Side-chain changes in a minibinder against TnpV

A glutamate sits on a short loop between two helices of the bacterial protein TnpV, placing a negative charge beside a largely nonpolar patch. This site was the target of a 75-residue minibinder. All structures and effects on binding described here came from computational prediction, not from laboratory tests.

Target sequence: MELTYTKCGDYLIPDLVLSDNKEYHIGKYGRLRRAYLKEHRPILYTDLIVTEKLFSHLEKIDTACRERLEIIENAMMQQEGVTEALKAADQMAWVRSMNSIHNRAEEVVLAELVYC

Starting binder sequence: GKFFQVKTEGLAVFVEVDDDGTVDVYYRPEKEKVSDEDFEEIYSRFVELFEKYLSEKERREAKRKVLEAFKEISQ

Predicted complex (target, then binder):
């Protein structure tokens, strides 16, 4: 009988236990991707589990989403004139614009990388 | 949520426990016929893991679901 082990500190662990954010850095988008796969892509979800690729996939998705979100948000801020000068002149307008930018950028990221 | 994995020569079993206590079990047989020894080893190791990481309610449901999966595999 062959056993697989994962090193954890000074121990070899023949079994695997994962929780959110323990071994893989999986944040909001990774968790959303996981929920999407389980509900809407159950065959792919099962395949990722039994081939032992689920958590690396979720980590990659989470990282890609965060990087893409930053790019899109920065582009929207530049295009829409959302600057420190605006914040100083009209703080409430700046807050509304930043919230709008985040929500719109996030919708793009979710459609491109999470809900497909 | 929590995710557990136990593998033997004949069988890999994966257990998912989400935050509301729902348990799902997945498996990949590694041989055409899974021995009683594979089932017993996997169950024993899951019981140890569940004791460490799950509440009493979650532990009962996870044990139940693992045994259901064993029944499916052995059919």
């Amino acid at each position: 009988m062959e056993l697989t082990y994962t090193k954890c500190g000074d121990y070899l662990i023949p079994d695997l236990v994962l929780s959110d954010n323990k071994e893989y850095h999986i944040g909001k988008y990774g968790r959303l991707r996981r929920a999407y796969l389980k509900e809407h892509r159950p065959i792919l979800y099962t395949d990722l589990i039994v081939t032992e690729k689920l958590f690396s996939h979720l980590e990659k998705i989470d990282t890609a989403c965060r990087e893409r979100l930053e790019i899109i948000e920065n582009a929207m801020m530049q295009q829409e004139g959302v600057t420190e000068a605006l914040k100083a002149a009209d703080q409430m307008a700046w807050v509304r614009s930043m919230n709008s930018i985040h929500n719109r950028a996030e919708e793009v990221v979710l459609a491109e990388l999470v809900y497909c | 949520g929590k995710f557990f994995q136990v593998k033997t020569e004949g069988l890999a079993v994966f257990v998912e426990v989400d935050d509301d206590g729902t348990v799902d079990v997945y498996y990949r047989p590694e041989k055409e016929k899974v021995s009683d020894e594979d089932f017993e080893e996997i169950y024993s190791r899951f019981v140890e893991l569940f004791e460490k990481y799950l509440s009493e309610k979650e532990r009962r449901e996870a044990k139940r679901k693992v045994l259901e999966a064993f029944k499916e595999i052995s059919q």

The binder met the target with a three-stranded sheet. Binder Q5, K7 and R28 surrounded that glutamate, target E52. Binder F3, F14 and Y26 shared the helical surface around target I49, while binder E16 and D24 faced a basic patch formed by target R34 and K38. Each variant was made from the best design so far, called the parent, and compared with it. All changes were to the binder.

The variant F3→Y, Q5→R, Y26→H, L49→F was predicted to bind much more weakly. On the third strand, Y26 had lain against target Y45, T46 and I49, whereas the smaller histidine reached only I49, a plausible cost. Binder Y3 kept the old ring's contacts and added backbone pairing with target V17, and R5 traded a hydrogen bond to target E52 for a salt bridge. Helix position 49 stayed off the target. The binder shifted, loosening K7 from target E52 and E16 from target K38.

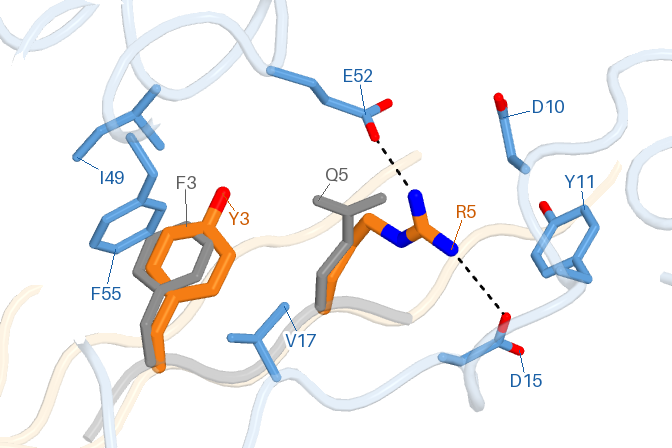
F3→Y and Q5→R with target V17, I49, E52 and F55; in close-ups, old side chains are gray, new ones orange and target residues blue. The close-ups each come from a single predicted structure, whose polar contacts are dashed; the text follows the consensus of the predictions, so the two can differ.

With Q5→Y and R28→K, predicted affinity was lower. The first-strand tyrosine still hydrogen-bonded to target E52. Third-strand R28, however, had bonded to both E52 and the backbone of target V50, and lysine merely rested against V50. Arginine's broad guanidinium group may bridge these acceptors better than a single amine. The binder also moved, and K7 no longer nestled against target E52.

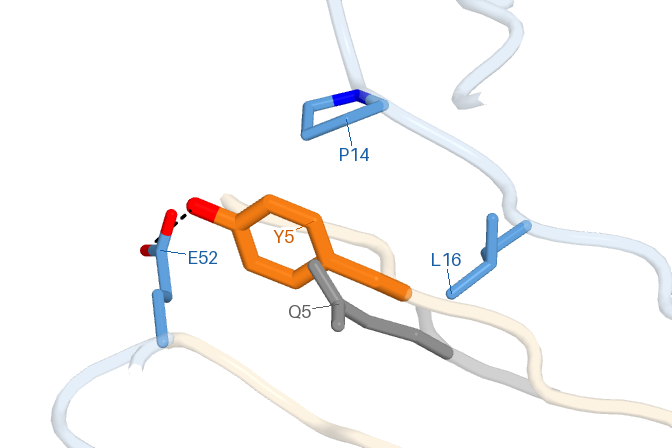
Q5→Y with target P14, L16 and E52.

V6→Y with T8→M was predicted to bind more weakly. Neither position, on the first strand and the following loop, touched the target consistently before or after, so any effect was probably indirect. As the binder shifted, its L49 met target L16 and its Q5 lost the hydrogen bond to target E52.

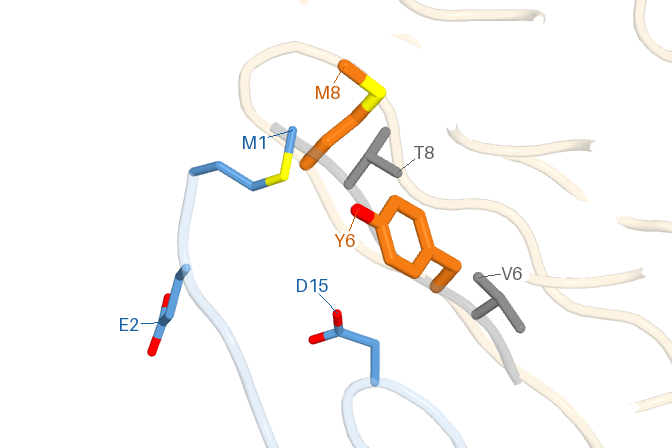
V6→Y and T8→M with target M1, E2 and D15.

For E16→N and R45→N, predicted affinity was much lower. Second-strand E16 had formed salt bridges with target R34 and K38 and a hydrogen bond with target Y45. The shorter, neutral asparagine managed only a hydrogen bond to R34, suggesting that charge and reach mattered here. The helix change removed a glancing contact with target L3, and binder Q5 and K7 both loosened their hold on target E52.

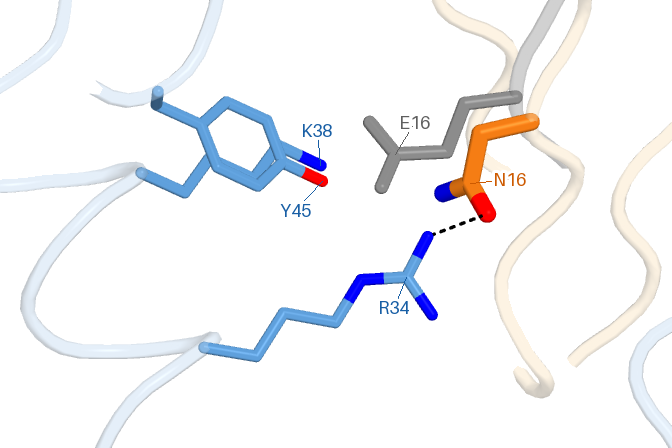
E16→N with target R34, K38 and Y45.

The variant F3→M, K7→Y, F14→M, D38→S was predicted to bind far more weakly, and could not be placed reliably on the target. In the parent, F3 covered target I49 and F55, second-strand F14 covered I49, V50 and E52, and K7 paired with E52; helix residue D38 had no stable contact. Losing flat rings and a complementary charge together may have been too much.

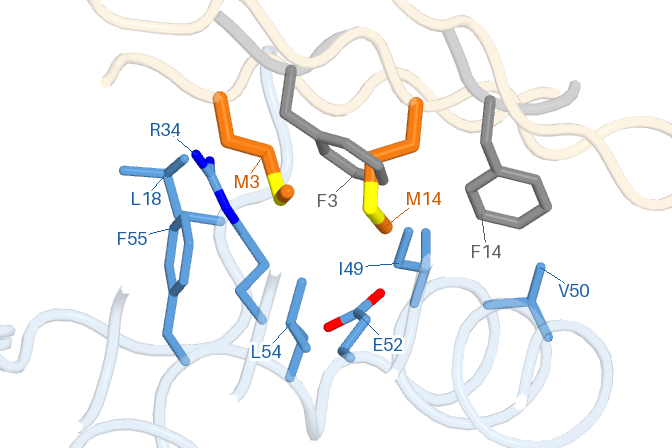
F3→M and F14→M with target I49, V50, E52 and F55.

V6→Y with E9→V left predicted affinity about unchanged, and the parent was retained. Neither the strand nor the loop position engaged the target, although the binder moved and K7 ceased to lie against target E52. Tyrosine at position 6 was tolerated here, hinting that T8→M contributed to the earlier loss.

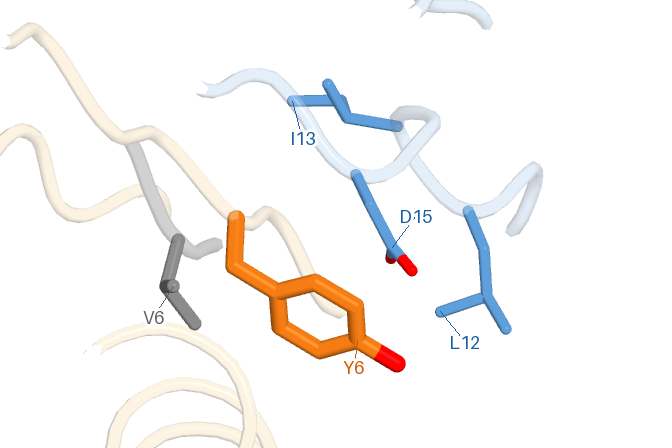
V6→Y with target L12, I13 and D15.

E9→F with R28→K was predicted to bind more weakly. Loop position 9 remained out of contact. Lysine again touched target V50 without reproducing the arginine's bonds to its backbone and to E52, and binder Q5 lost its hydrogen bond in the shifted complex. The recurrence pointed toward R28, though this change was never made alone.

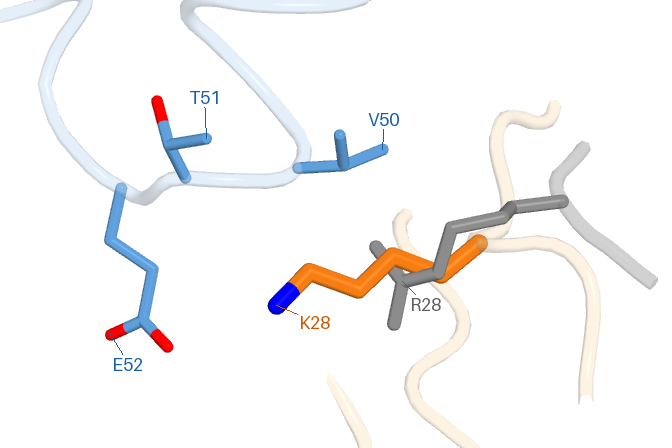
R28→K with target V50, T51 and E52.

Predicted affinity fell sharply with V6→Y, T8→I, E16→W and D38→M, and no dependable binding arrangement emerged. Of these positions, only E16 had been steadily engaged. A bulky, neutral indole cannot form its salt bridges with target R34 and K38, making that change the likeliest cause.

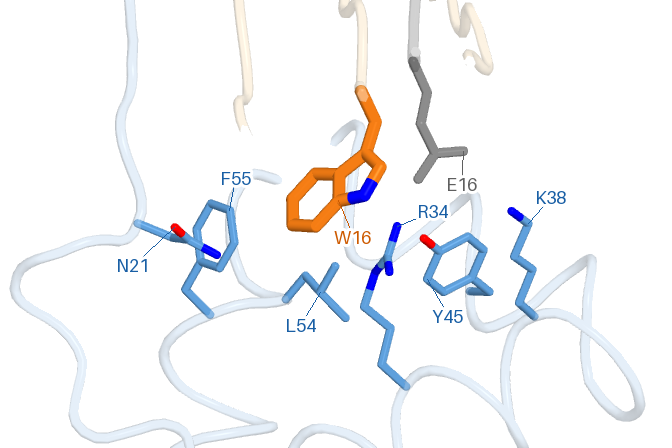
E16→W with target R34, K38 and Y45.

The variant K2→W, F3→L, D24→E, R28→I was also predicted to bind much more weakly, with its placement uncertain. K2 had made no lasting contact, but the other changes removed the ring beside target I49 and F55, lengthened the acid paired with target K38, and removed the charge facing target E52. Their separate costs could not be resolved.

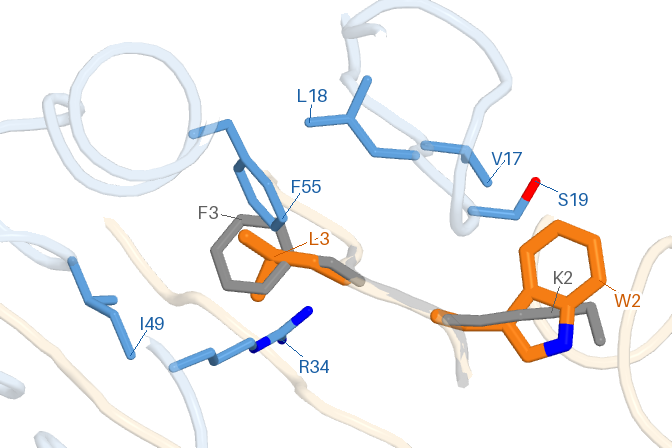
F3→L and K2→W, overlaid on the parent's pose, with target V17, L18, I49 and F55.

G1→D with E16→D gave a much lower predicted affinity and no well-defined complex. The N-terminal glycine had only grazed target L18 and S19. Aspartate at position 16 kept the charge but was a methylene shorter, and may have fallen short of target R34, K38 and Y45. The new terminal acid could also have contributed.

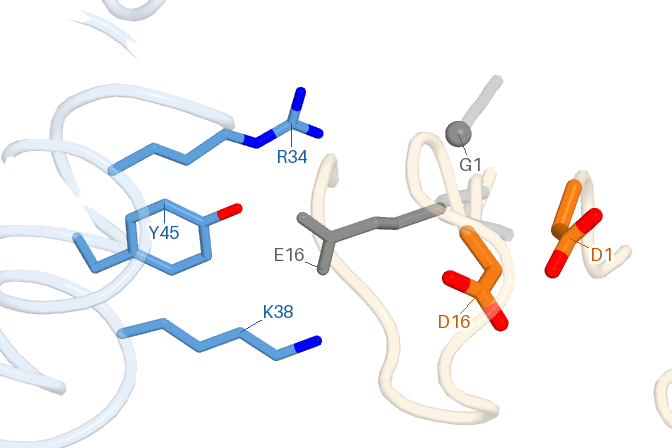
E16→D and G1→D, overlaid on the parent's pose, with target R34, K38 and Y45.

The variant G1→V, E9→K, D18→E, E41→D was predicted to bind more tightly. Second-strand D18 had lacked a stable partner, whereas the longer glutamate formed salt bridges with target R34 and K38 as the binder settled into a shifted position. Binder V1 also lay against R34, while positions 9 and 41 stayed clear of the target. Fuller engagement of the basic patch was a reasonable explanation. This variant became the parent, with all four changes carried forward.

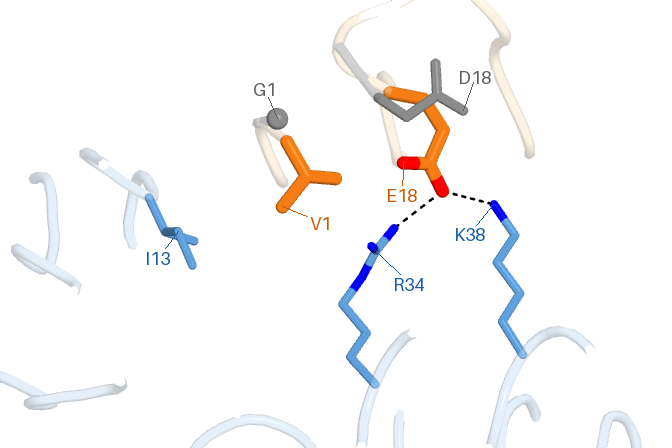
G1→V and D18→E, with the old binder overlaid on the new pose, beside target I13, R34 and K38.

With F4→T and Q5→V, both on the first strand, predicted affinity was lower. Valine could not make the hydrogen bond from Q5 to target E52, and the binder moved. Threonine just brushed target P14; F4 had made no regular target contact but may have supported the binder's own fold.

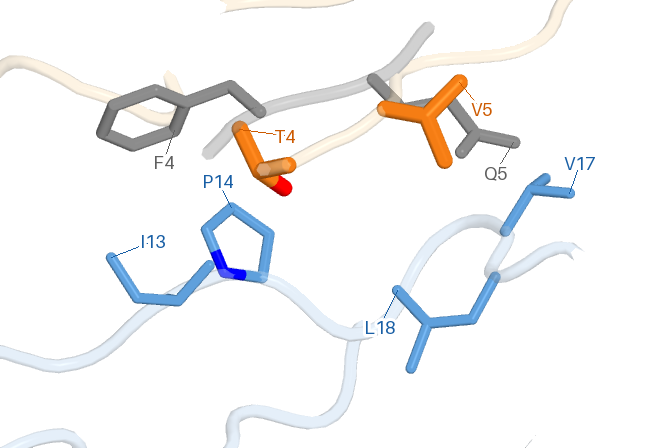
Q5→V and F4→T, with the old binder overlaid on the new pose, beside target I13, P14, V17 and L18.

V1→A with V15→E was predicted to bind far more weakly, and its position on the target was unresolved. Alanine offered less surface to target R34 than valine had. Second-strand V15 had not engaged the target and, lying between the target-facing F14 and E16, probably pointed into the binder's core, where a charge would be costly.

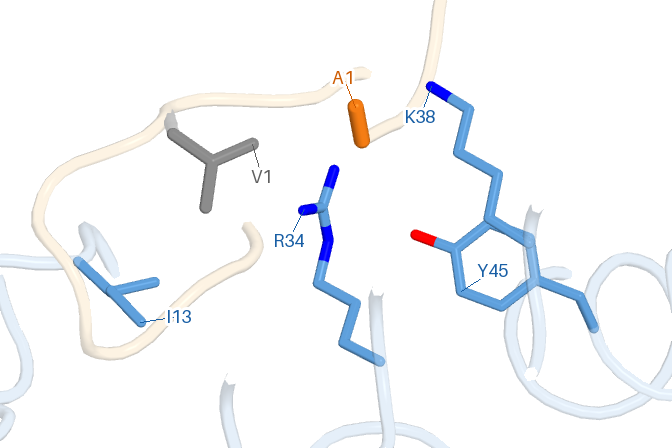
V1→A, overlaid on the parent's pose, with target R34, K38 and Y45.

For F3→D and Y27→R, predicted affinity was much lower, without a credible docked arrangement. In this parent, F3 lay against target R34, L54 and F55, and a small acid would suit the nonpolar part of that surface poorly. Third-strand Y27 had only skimmed target V50, so its replacement may have acted through the fold.

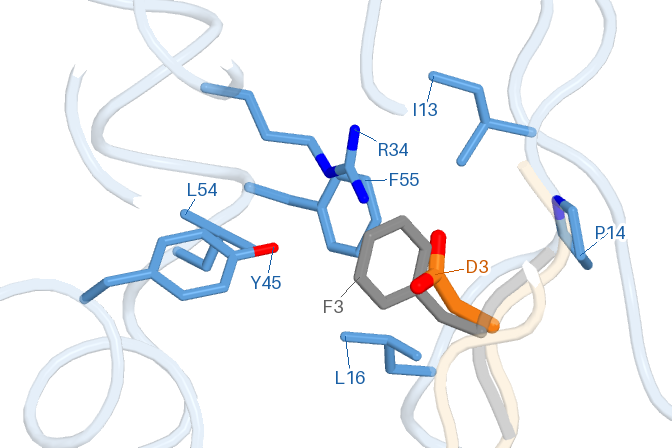
F3→D, overlaid on the parent's pose, with target R34, L54 and F55.

F14→Y with E16→R was predicted to bind much more weakly and yielded no reliable placement. Arginine put a positive charge where E16 had paired with target R34 and K38, so repulsion was likely. The tyrosine added a hydroxyl to the ring covering target I49, V50 and E52, with an effect that could not be separated.

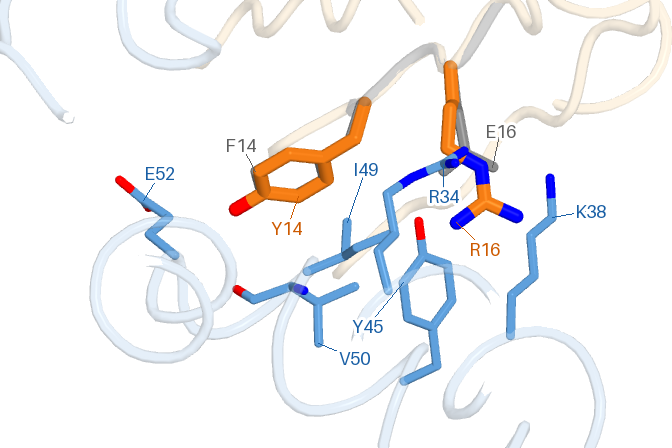
E16→R and F14→Y, overlaid on the parent's pose, with target R34, K38, I49, V50 and E52.

The variant V1→T, F4→I, Q5→E, L49→M had a lower predicted affinity. Glutamate replaced the hydrogen bond from Q5 with a like charge near target E52, a probable penalty, and the binder shifted. Binder T1 kept the contact with target R34, I4 lightly touched target Y5, and M49 made no stable contact.

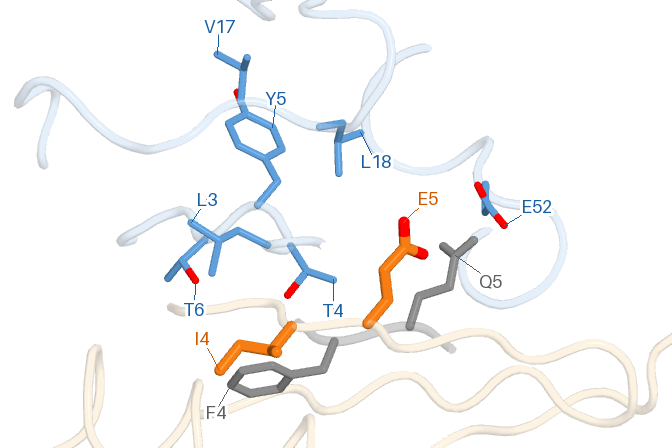
Q5→E and F4→I with target Y5, V17, L18 and E52.

V1→Y with L49→M was predicted to bind more tightly, and both changes were kept. Valine had touched only target R34, whereas tyrosine also reached target F55. Binder E16 no longer lay against target K38 but kept the salt bridge. Because position 49 remained off the target, the ring's wider coverage was the more likely source of the gain, though it was not isolated.

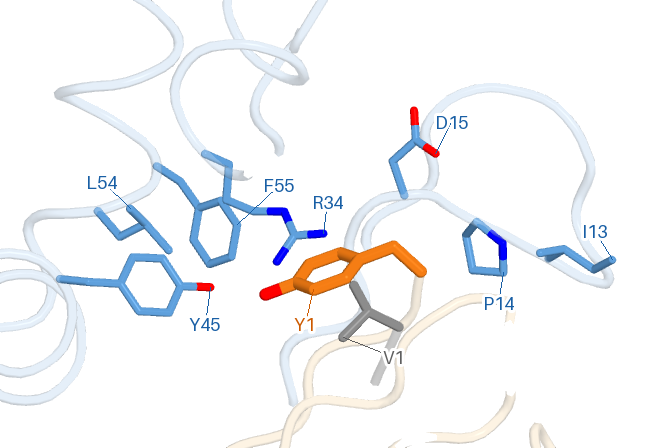
V1→Y with target R34, Y45, L54 and F55.

This was the best design overall, with a confidently modelled interface and higher predicted affinity than the start. It differed from the starting binder by G1→Y, E9→K, D18→E, E41→D and L49→M.

Final binder sequence: YKFFQVKTKGLAVFVEVEDDGTVDVYYRPEKEKVSDEDFEDIYSRFVEMFEKYLSEKERREAKRKVLEAFKEISQ

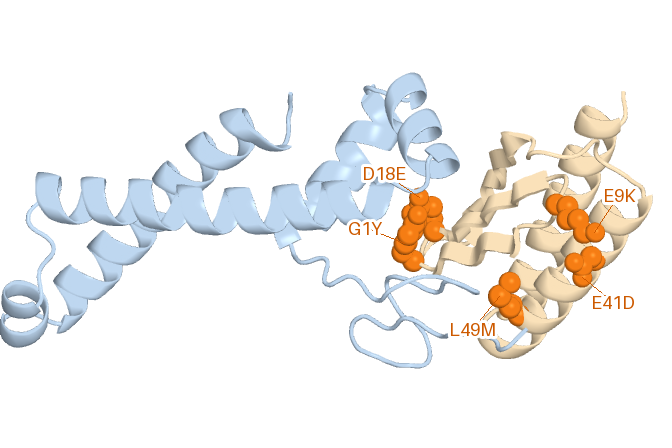
The whole final complex, with the target pale blue, the binder pale orange and side chains that differ from the start as orange spheres.

Although changes were always tested in combination, the predictions favored a consistent arrangement. Target R34 and K38 were best met by long acids, binder E16 and E18, with D24 also pairing with K38. Target E52 suited binder K7 and R28, the arginine also bonding to the backbone of target V50. Between these charged regions, binder aromatics Y1, F3, F14 and Y26 covered target Y45, T46, I49, V50 and F55. At the periphery, binder K52 and Y53 lay against target Y5.

The predictions argued against shortening, neutralizing or reversing the charge of binder E16, replacing R28 even with lysine, placing an acid near target E52, or exchanging the interface rings for smaller or nonaromatic side chains. They also favored retaining binder Q5, although it had no steady contact in the final model, and leaving likely core positions such as V15 nonpolar.